# Side-chain replacements in a minibinder against YaaA

The binder covered a largely hydrophobic surface of the bacterial UPF0246 protein YaaA, made up of two strands, neighbouring loops and a helical flank edged with charged residues. The starting design, a 72-residue minibinder, laid two helices across this surface.

Target sequence, possibly one domain of the protein: MIVLISPAKTLDYSPTNITTETQPEFKKEIGELVAIMKKKSSKAIQELMGVSENLAELNVARYHQFSDVFDGDNSKQALLAFKGDVYTHIDVASFSEEDFSFAQGHLRILSGLYGLLRPLDRIQPYRLEMGIKLKIKSQRSLWILGLKNHQCNK

Starting binder sequence: SHLTPEQEAVAAALVAYIKLTFNFMIALVEELERENEDGEEEKEDKKLIKEIMRRMRDRVAEQFMKEVMAAQ

The two are predicted to dock like this:
Amino acid sequence: MIVLISPAKTLDYSPTNITTETQPEFKKEIGELVAIMKKKSSKAIQELMGVSENLAELNVARYHQFSDVFDGDNSKQALLAFKGDVYTHIDVASFSEEDFSFAQGHLRILSGLYGLLRPLDRIQPYRLEMGIKLKIKSQRSLWILGLKNHQCNK
Amino acid sequence: SHLTPEQEAVAAALVAYIKLTFNFMIALVEELERENEDGEEEKEDKKLIKEIMRRMRDRVAEQFMKEVMAAQ
């Protein structure tokens, strides 16, 4: 059985002692998108992502810091990096090595930026606010919320 | 070939959710193309962004179904 969940908006990149890792499967597509975003001014990012000027400046810096090598210095395993109600209830702090192995085979995280992530896939510290703010109050936002029924066991 | 009818319905709904996620982002780019007076470079960038998102949409949906079938 495969469980599909959404990413969280909040990230925690504090150190972890978990060394087991994998790499994102869609690194070519991620790299191509980042290459486009690297060329954009803070104003262009602000318009495209619908974020504040301060968040646009942060994103410009993050795209320039992006590396096609995902390592322990610049990235963290996705299940450990995401924070939020769904991820809090998973209680990752209690996971054994066997628990991580089971999650790696059965849990998937759907990300508009990274595609499909496994729990141990490394992600770099991006702000994942692109596009969401622009449509939160629209009917299109309601469609996404209505279809976002993740972790259904039935 | 081993999915129950209920499992097939859930898998189809999740595939639809995957595709909707990327199609929504593509639609946002299309809306920006209509609303903005873009220079030539910006027009090409938005075209490339949409192409990347369509490719990722299709590959993610395919990969997800492969994993669903393998886990059964």

Binder helix 1 ran over target L4, L110 and G112, while helix 2 followed the target helix bearing E29, L33 and I36 and ended near target I2. All structures here were predicted, and every statement about binding was inferred from them without any measurement. Each variant was built on and compared with the reference, meaning the best design up to that point.

## A71→S

A71, at the end of binder helix 2, rested against target I2. Serine was predicted to be tolerated, with no gain, and the starting design remained the reference. S71 had no stable contact with the target, suggesting that the small alanine contact contributed little.

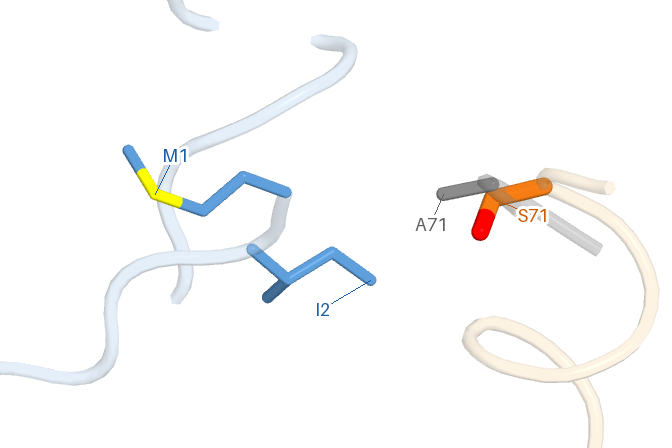
A71→S near target M1 and I2, with the old side chain in gray, the new one in orange and target residues in blue. Throughout, dashed lines are the polar contacts of just the one model drawn; the text goes by what most predictions agree on, which may be fewer bonds.

## I49→M

In helix 2, binder I49 sat against target L33 and I36. Its replacement by methionine was predicted to improve binding, and the variant became the reference. M49 kept target I36 and reached target L48, while binder M56 gained contacts with target F26 and Y114. A longer, unbranched side chain may have fitted this hydrophobic patch more easily.

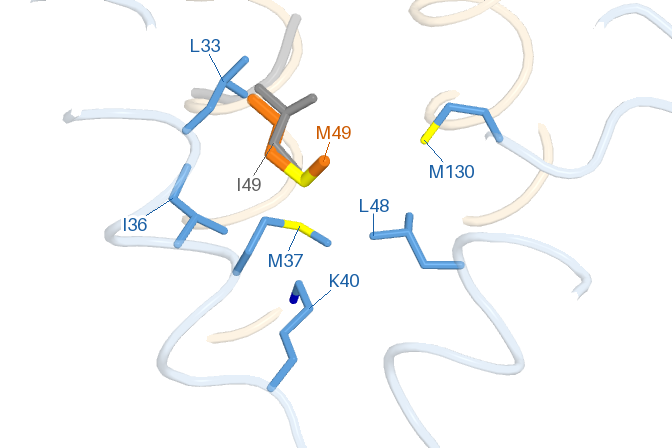
I49→M among target L33, I36, M37 and L48.

## V10→E and F64→I

Binder V10 in helix 1 had no stable contact, whereas F64 in helix 2 touched target I2 and L116. Together, the replacements were expected neither to help nor to hurt, and were not kept. E10 met target M1 and hydrogen-bonded to the backbone of target I2, while I64 retained only target L116. A gain at one site may have offset a loss at the other.

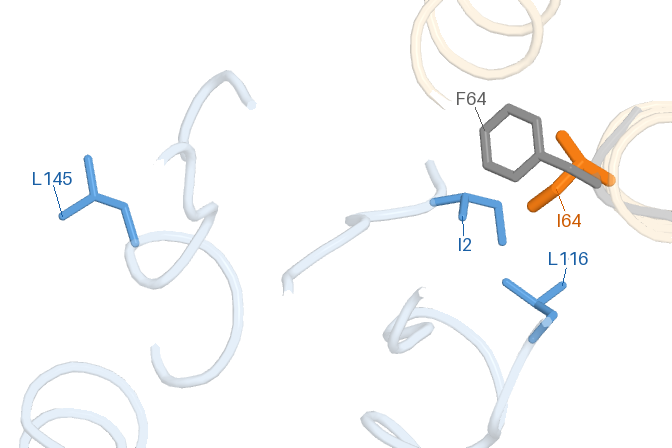
F64→I beside target I2, L116 and L145.

## Q7→Y and M25→V

Both positions lay in binder helix 1, where Q7 made no lasting contact and M25 nestled against target G112, L128 and M130. The pair was predicted to impair binding and was dropped. Neither new residue engaged the target steadily. Loss of methionine's reach into the target loops was the likelier cause, although the replacements were not tested separately.

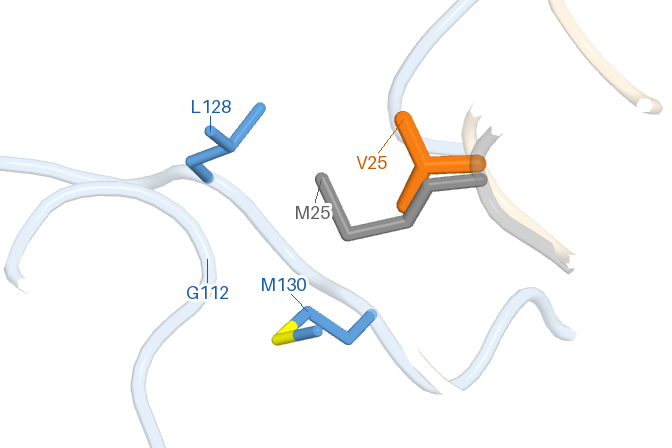
M25→V with target G112, L128 and M130.

## F22→T

The ring of binder F22, in helix 1, lay on target L110 and G112. Threonine was predicted to be severely damaging, and the reference stood. The binder could not be placed reliably on the target, so no new contacts could be read. A small polar side chain probably could not cover the surface that the ring had buried.

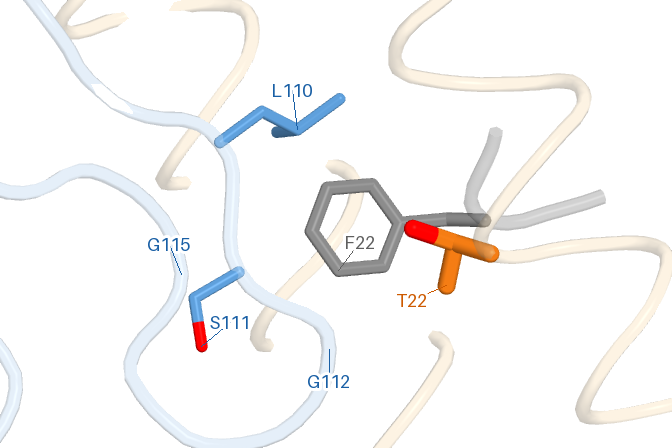
F22→T near target L110, S111, G112 and G115.

## M49→Y and A71→L

In helix 2 of the reference, M49 contacted target I36 and L48, and A71 only grazed target M1. The two larger residues were predicted to be tolerated without benefit and were not adopted. Y49 lay against target L33 and L48, and L71 against target I2 and H106. Both sites appeared to have room for extra bulk.

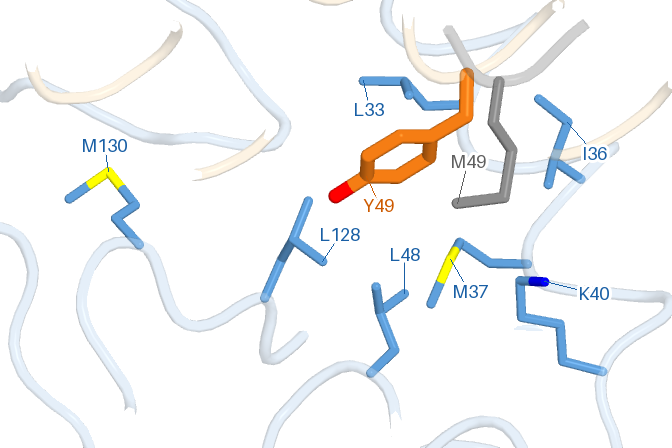
M49→Y among target L33, I36, L48 and M130.

## L14→Q

Binder L14, in helix 1, made a hydrophobic contact with L4 on a target strand. Glutamine was predicted to be advantageous and was carried forward. Q14 formed a hydrogen bond to the backbone of target I2. Its amide plausibly satisfied an exposed backbone group beside the strand, which leucine could not do.

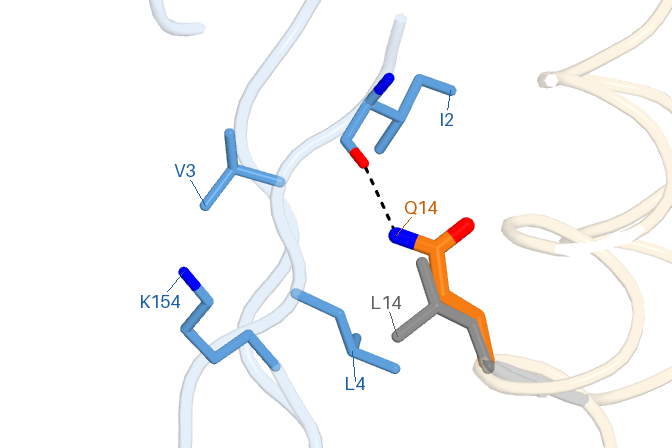
L14→Q near target I2, V3 and L4, with the old binder laid onto the new pose.

## L20→A

L20 in binder helix 1 had no persistent partner on the target. Trimming it to alanine was predicted to leave binding about the same, so leucine stayed. A20 likewise made no stable contact. Binder M49 lost target L48 at no evident cost, suggesting that this contact alone did not explain methionine's earlier advantage.

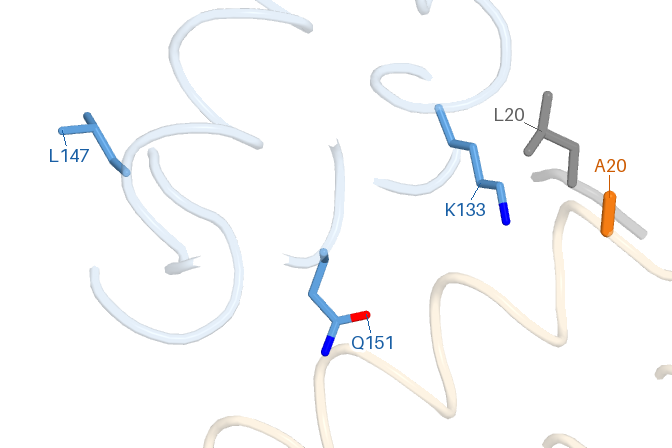
L20→A with target K133, L147 and Q151.

## F22→W

Binder F22, on target L110 and G112, was next replaced by tryptophan. The larger ring was predicted to be tolerated but did not displace the reference. W22 preserved both contacts, added target G115 and hydrogen-bonded to the backbone of target G112. Set beside threonine, this suggested that a broad aromatic face mattered most here.

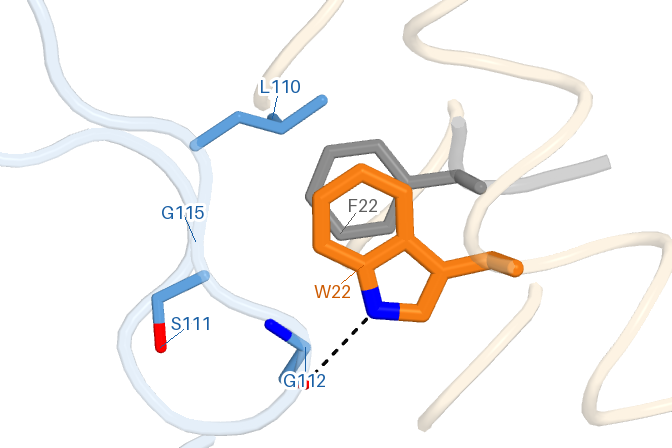
F22→W against target L110, S111, G112 and G115.

## F22→L and D45→W

Binder F22 covered target L110 and G112, while D45 in helix 2 touched target I36 and formed a salt bridge with target K39. This variant was expected to hurt binding greatly and was discarded. L22 held only target L110. W45 lost the salt bridge, although it contacted target I36 and K40 and hydrogen-bonded to the I36 backbone. The missing ring, the missing charge pair or the added bulk could each have contributed.

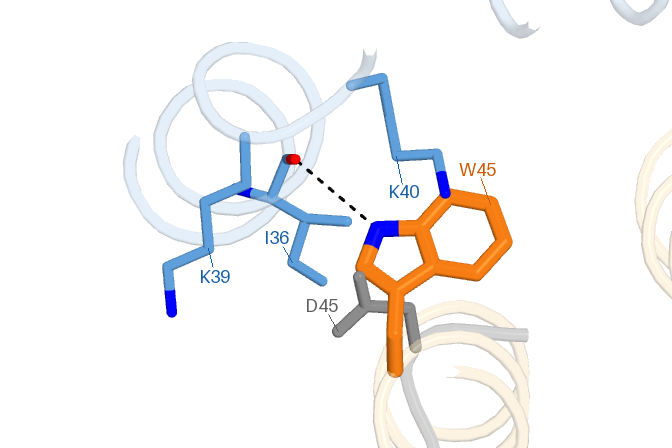
D45→W beside target I36, K39 and K40.

## F24→Y

In helix 1, binder F24 leaned on target G131 and L147. Tyrosine was expected to make little difference and was not retained. Y24 lay instead against target M130 and I132, with a hydrogen bond to the I132 backbone. It apparently traded one set of contacts for another of similar worth.

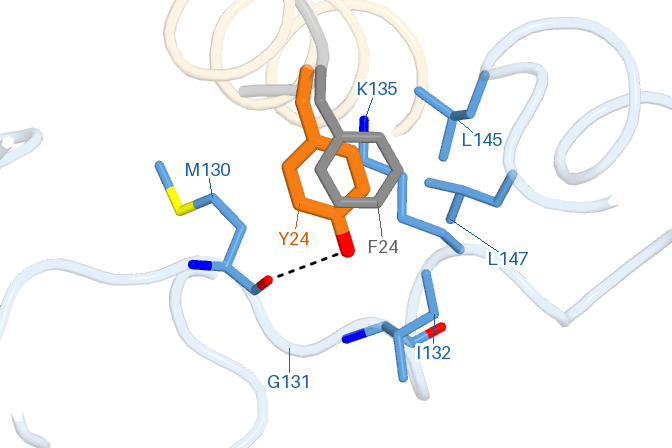
F24→Y among target M130, G131, I132 and L147.

## I52→V and R59→K

Along helix 2, binder I52 touched target E29, E32 and L33, and binder R59 lay on target F26 while pairing with target E29. These conservative replacements were predicted to be tolerated, leaving the reference unchanged. V52 and K59 kept the same partners, including the salt bridge, probably because hydrophobic character and positive charge were preserved.

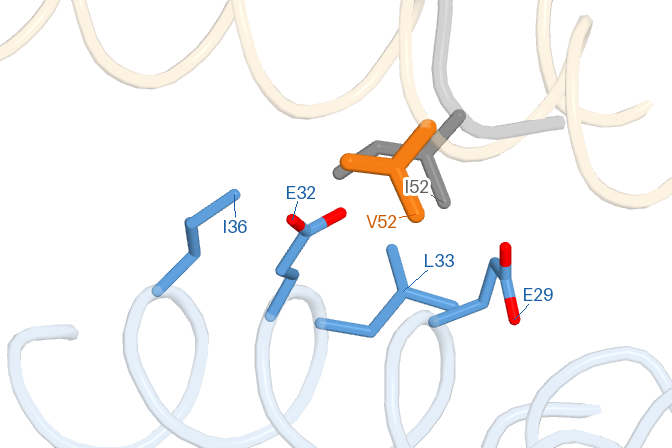
I52→V with target E29, E32, L33 and I36.

## Q14→V

Binder Q14 supplied the hydrogen bond to the backbone of target I2. Valine in its place was predicted to impair binding, so glutamine was kept. V14 merely brushed target L4, and binder F64 and A71 lost contacts with target L116 and I2, respectively. Like leucine, valine lacks a polar side-chain group, which supported the inference that the hydrogen bond mattered.

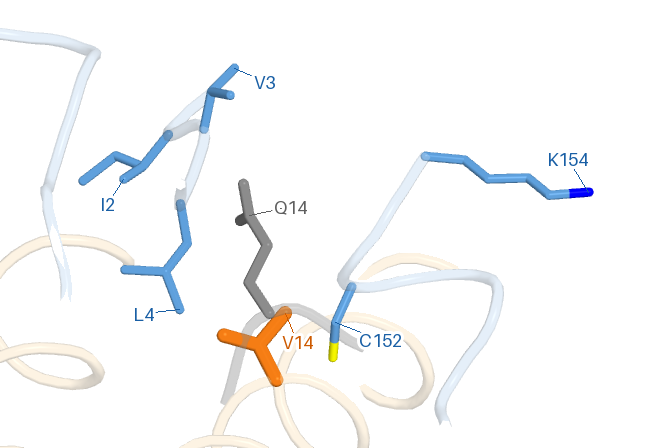
Q14→V near target I2, V3 and L4.

## E67→Q

Binder E67, in helix 2, formed a salt bridge with target R108 but also sat near the like charge of target E25. Removing its charge was expected neither to help nor to hurt, and the variant was set aside. Q67 hydrogen-bonded to target R108. Relief of the repulsion may have balanced the loss of the salt bridge.

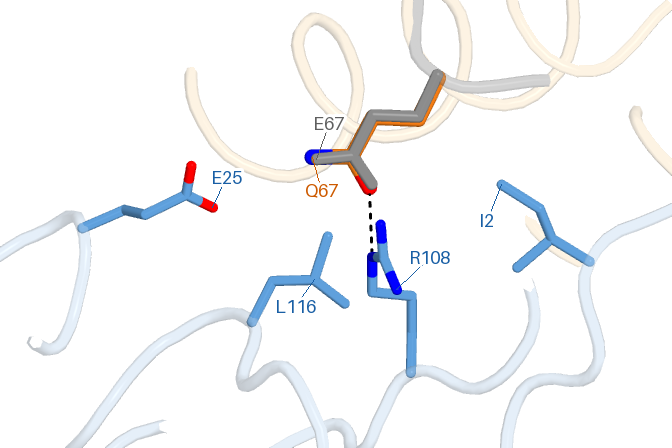
E67→Q near target E25 and R108.

## E41→D

Early in helix 2, binder E41 paired with target K39. The shorter aspartate was predicted to be tolerated, though it was not carried forward. D41 made no steady contact, so this peripheral salt bridge seemed dispensable, perhaps because binder D45 also paired with that lysine.

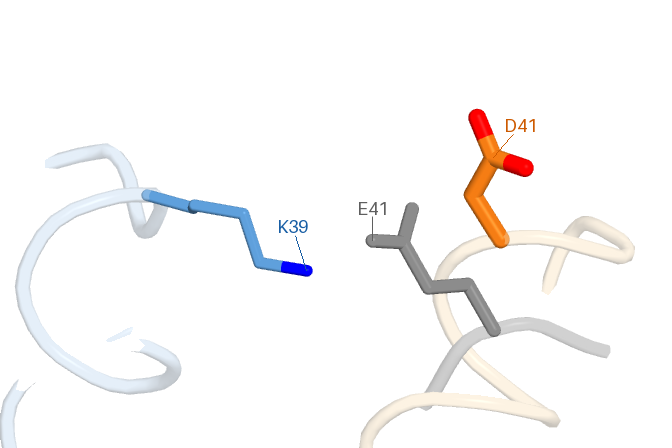
E41→D beside target K39.

## F24→G

This replacement removed the side chain of binder F24, which had touched target G131 and L147. It was predicted to improve binding and gave a new reference. G24 had no stable target contact, while binder Q14 gained one with target L4. The contacts did not clearly explain the result, although losing a bulky ring may have let helix 1 settle better.

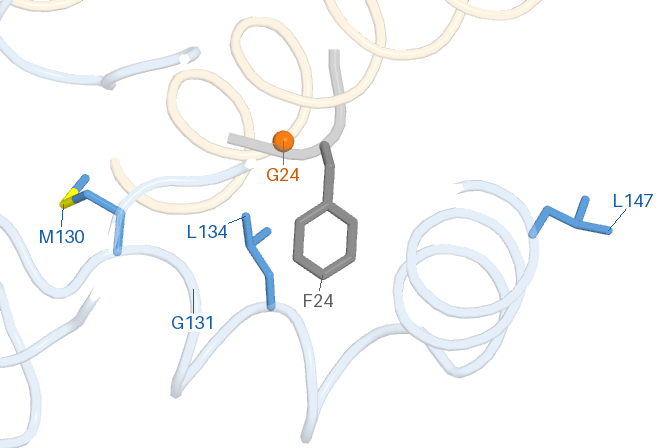
F24→G with target M130, G131, L134 and L147.

## I52→L

Binder I52 lay across target E29, E32 and L33. With leucine, predicted binding was essentially unchanged, and isoleucine remained. L52 kept target E32 and L33 but lost E29. Together with the valine-containing variant, this suggested that the site accepted several aliphatic shapes.

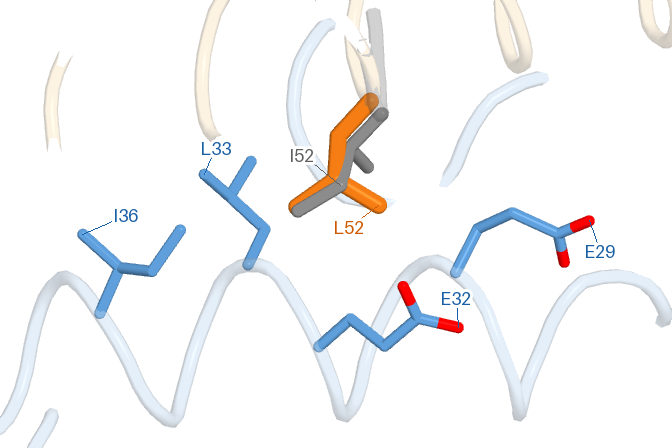
I52→L against target E29, E32, L33 and I36.

## R59→K

Binder R59, which contacted target F26 and formed a salt bridge with target E29, was now replaced on its own. Lysine was again predicted to be tolerated, and the reference stood. K59 reproduced both interactions, consistent with either long, positively charged side chain serving here.

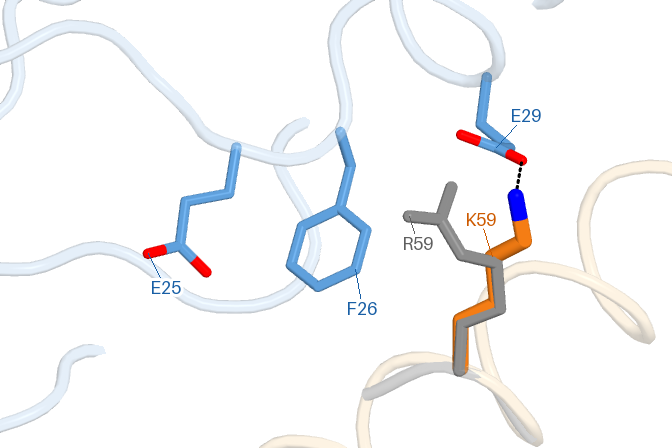
R59→K with target E25, F26 and E29.

## L28→R and E67→D

Binder L28 in helix 1 touched target M130, and binder E67 paired with target R108 close to target E25. The combination was expected to help and became the reference. R28 kept target M130 and hydrogen-bonded to the backbone of target E47 and L48, while binder loop residue N36 gained a hydrogen bond to target E47. D67 kept the salt bridge without approaching target E25 closely. New hydrogen bonds, reduced repulsion or both may have been responsible, as neither replacement was tested alone.

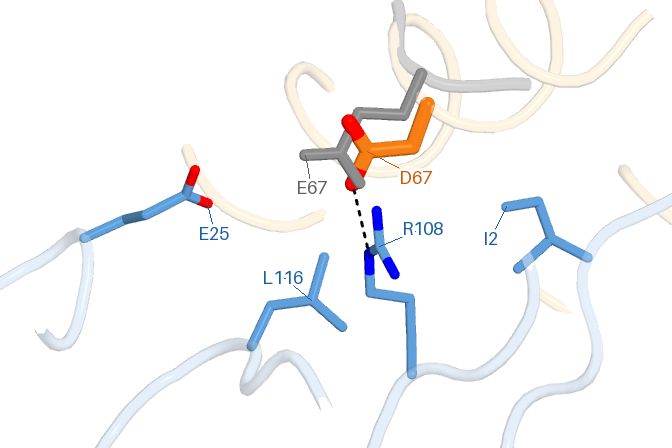
E67→D near target I2, E25, R108 and L116.

## The design with L14→Q, F24→G, L28→R, I49→M and E67→D

The best design overall carried these five replacements, which together were predicted to improve binding greatly over the start. Its interface was modelled with confidence.

Final binder sequence: SHLTPEQEAVAAAQVAYIKLTFNGMIARVEELERENEDGEEEKEDKKLMKEIMRRMRDRVAEQFMKDVMAAQ

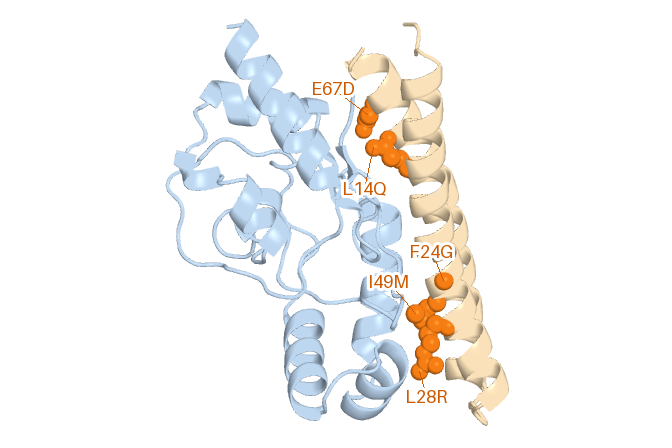
The whole final complex, with the target in pale blue, the binder in pale orange and side chains that differ from the start as orange spheres.

## What the predictions favored against YaaA

The predictions favored a hydrophobic centre on binder helix 1, where Y17, I18, T21 and F22 gathered around target L110. Binder position 22 did best with an aromatic ring, either phenylalanine or tryptophan, and the long M25 appeared useful for reaching target L128 and M130. At binder position 24, glycine was preferred to phenylalanine despite making no stable contact.

On helix 2, methionine was preferred to isoleucine at position 49, and position 52 accepted several aliphatic residues. Binder M56, V60 and F64 continued the hydrophobic face over target F26, G115 and L116, although their individual contributions were not isolated.

Around this core, the predictions favored polar side chains that reached the target backbone: glutamine at binder position 14 and possibly arginine at 28, which was assessed only alongside aspartate at 67. Either arginine or lysine at binder position 59 suited target E29, while binder positions 20, 41 and 71 were indifferent to the replacements tried.

The changes to avoid were a small polar residue at binder position 22 and an aliphatic residue in place of Q14. Shortening M25, placing leucine at 22 and exchanging D45 for a bulky neutral residue were also suspect, though each occurred only in a paired replacement. Extra contacts alone did not reliably improve predicted binding.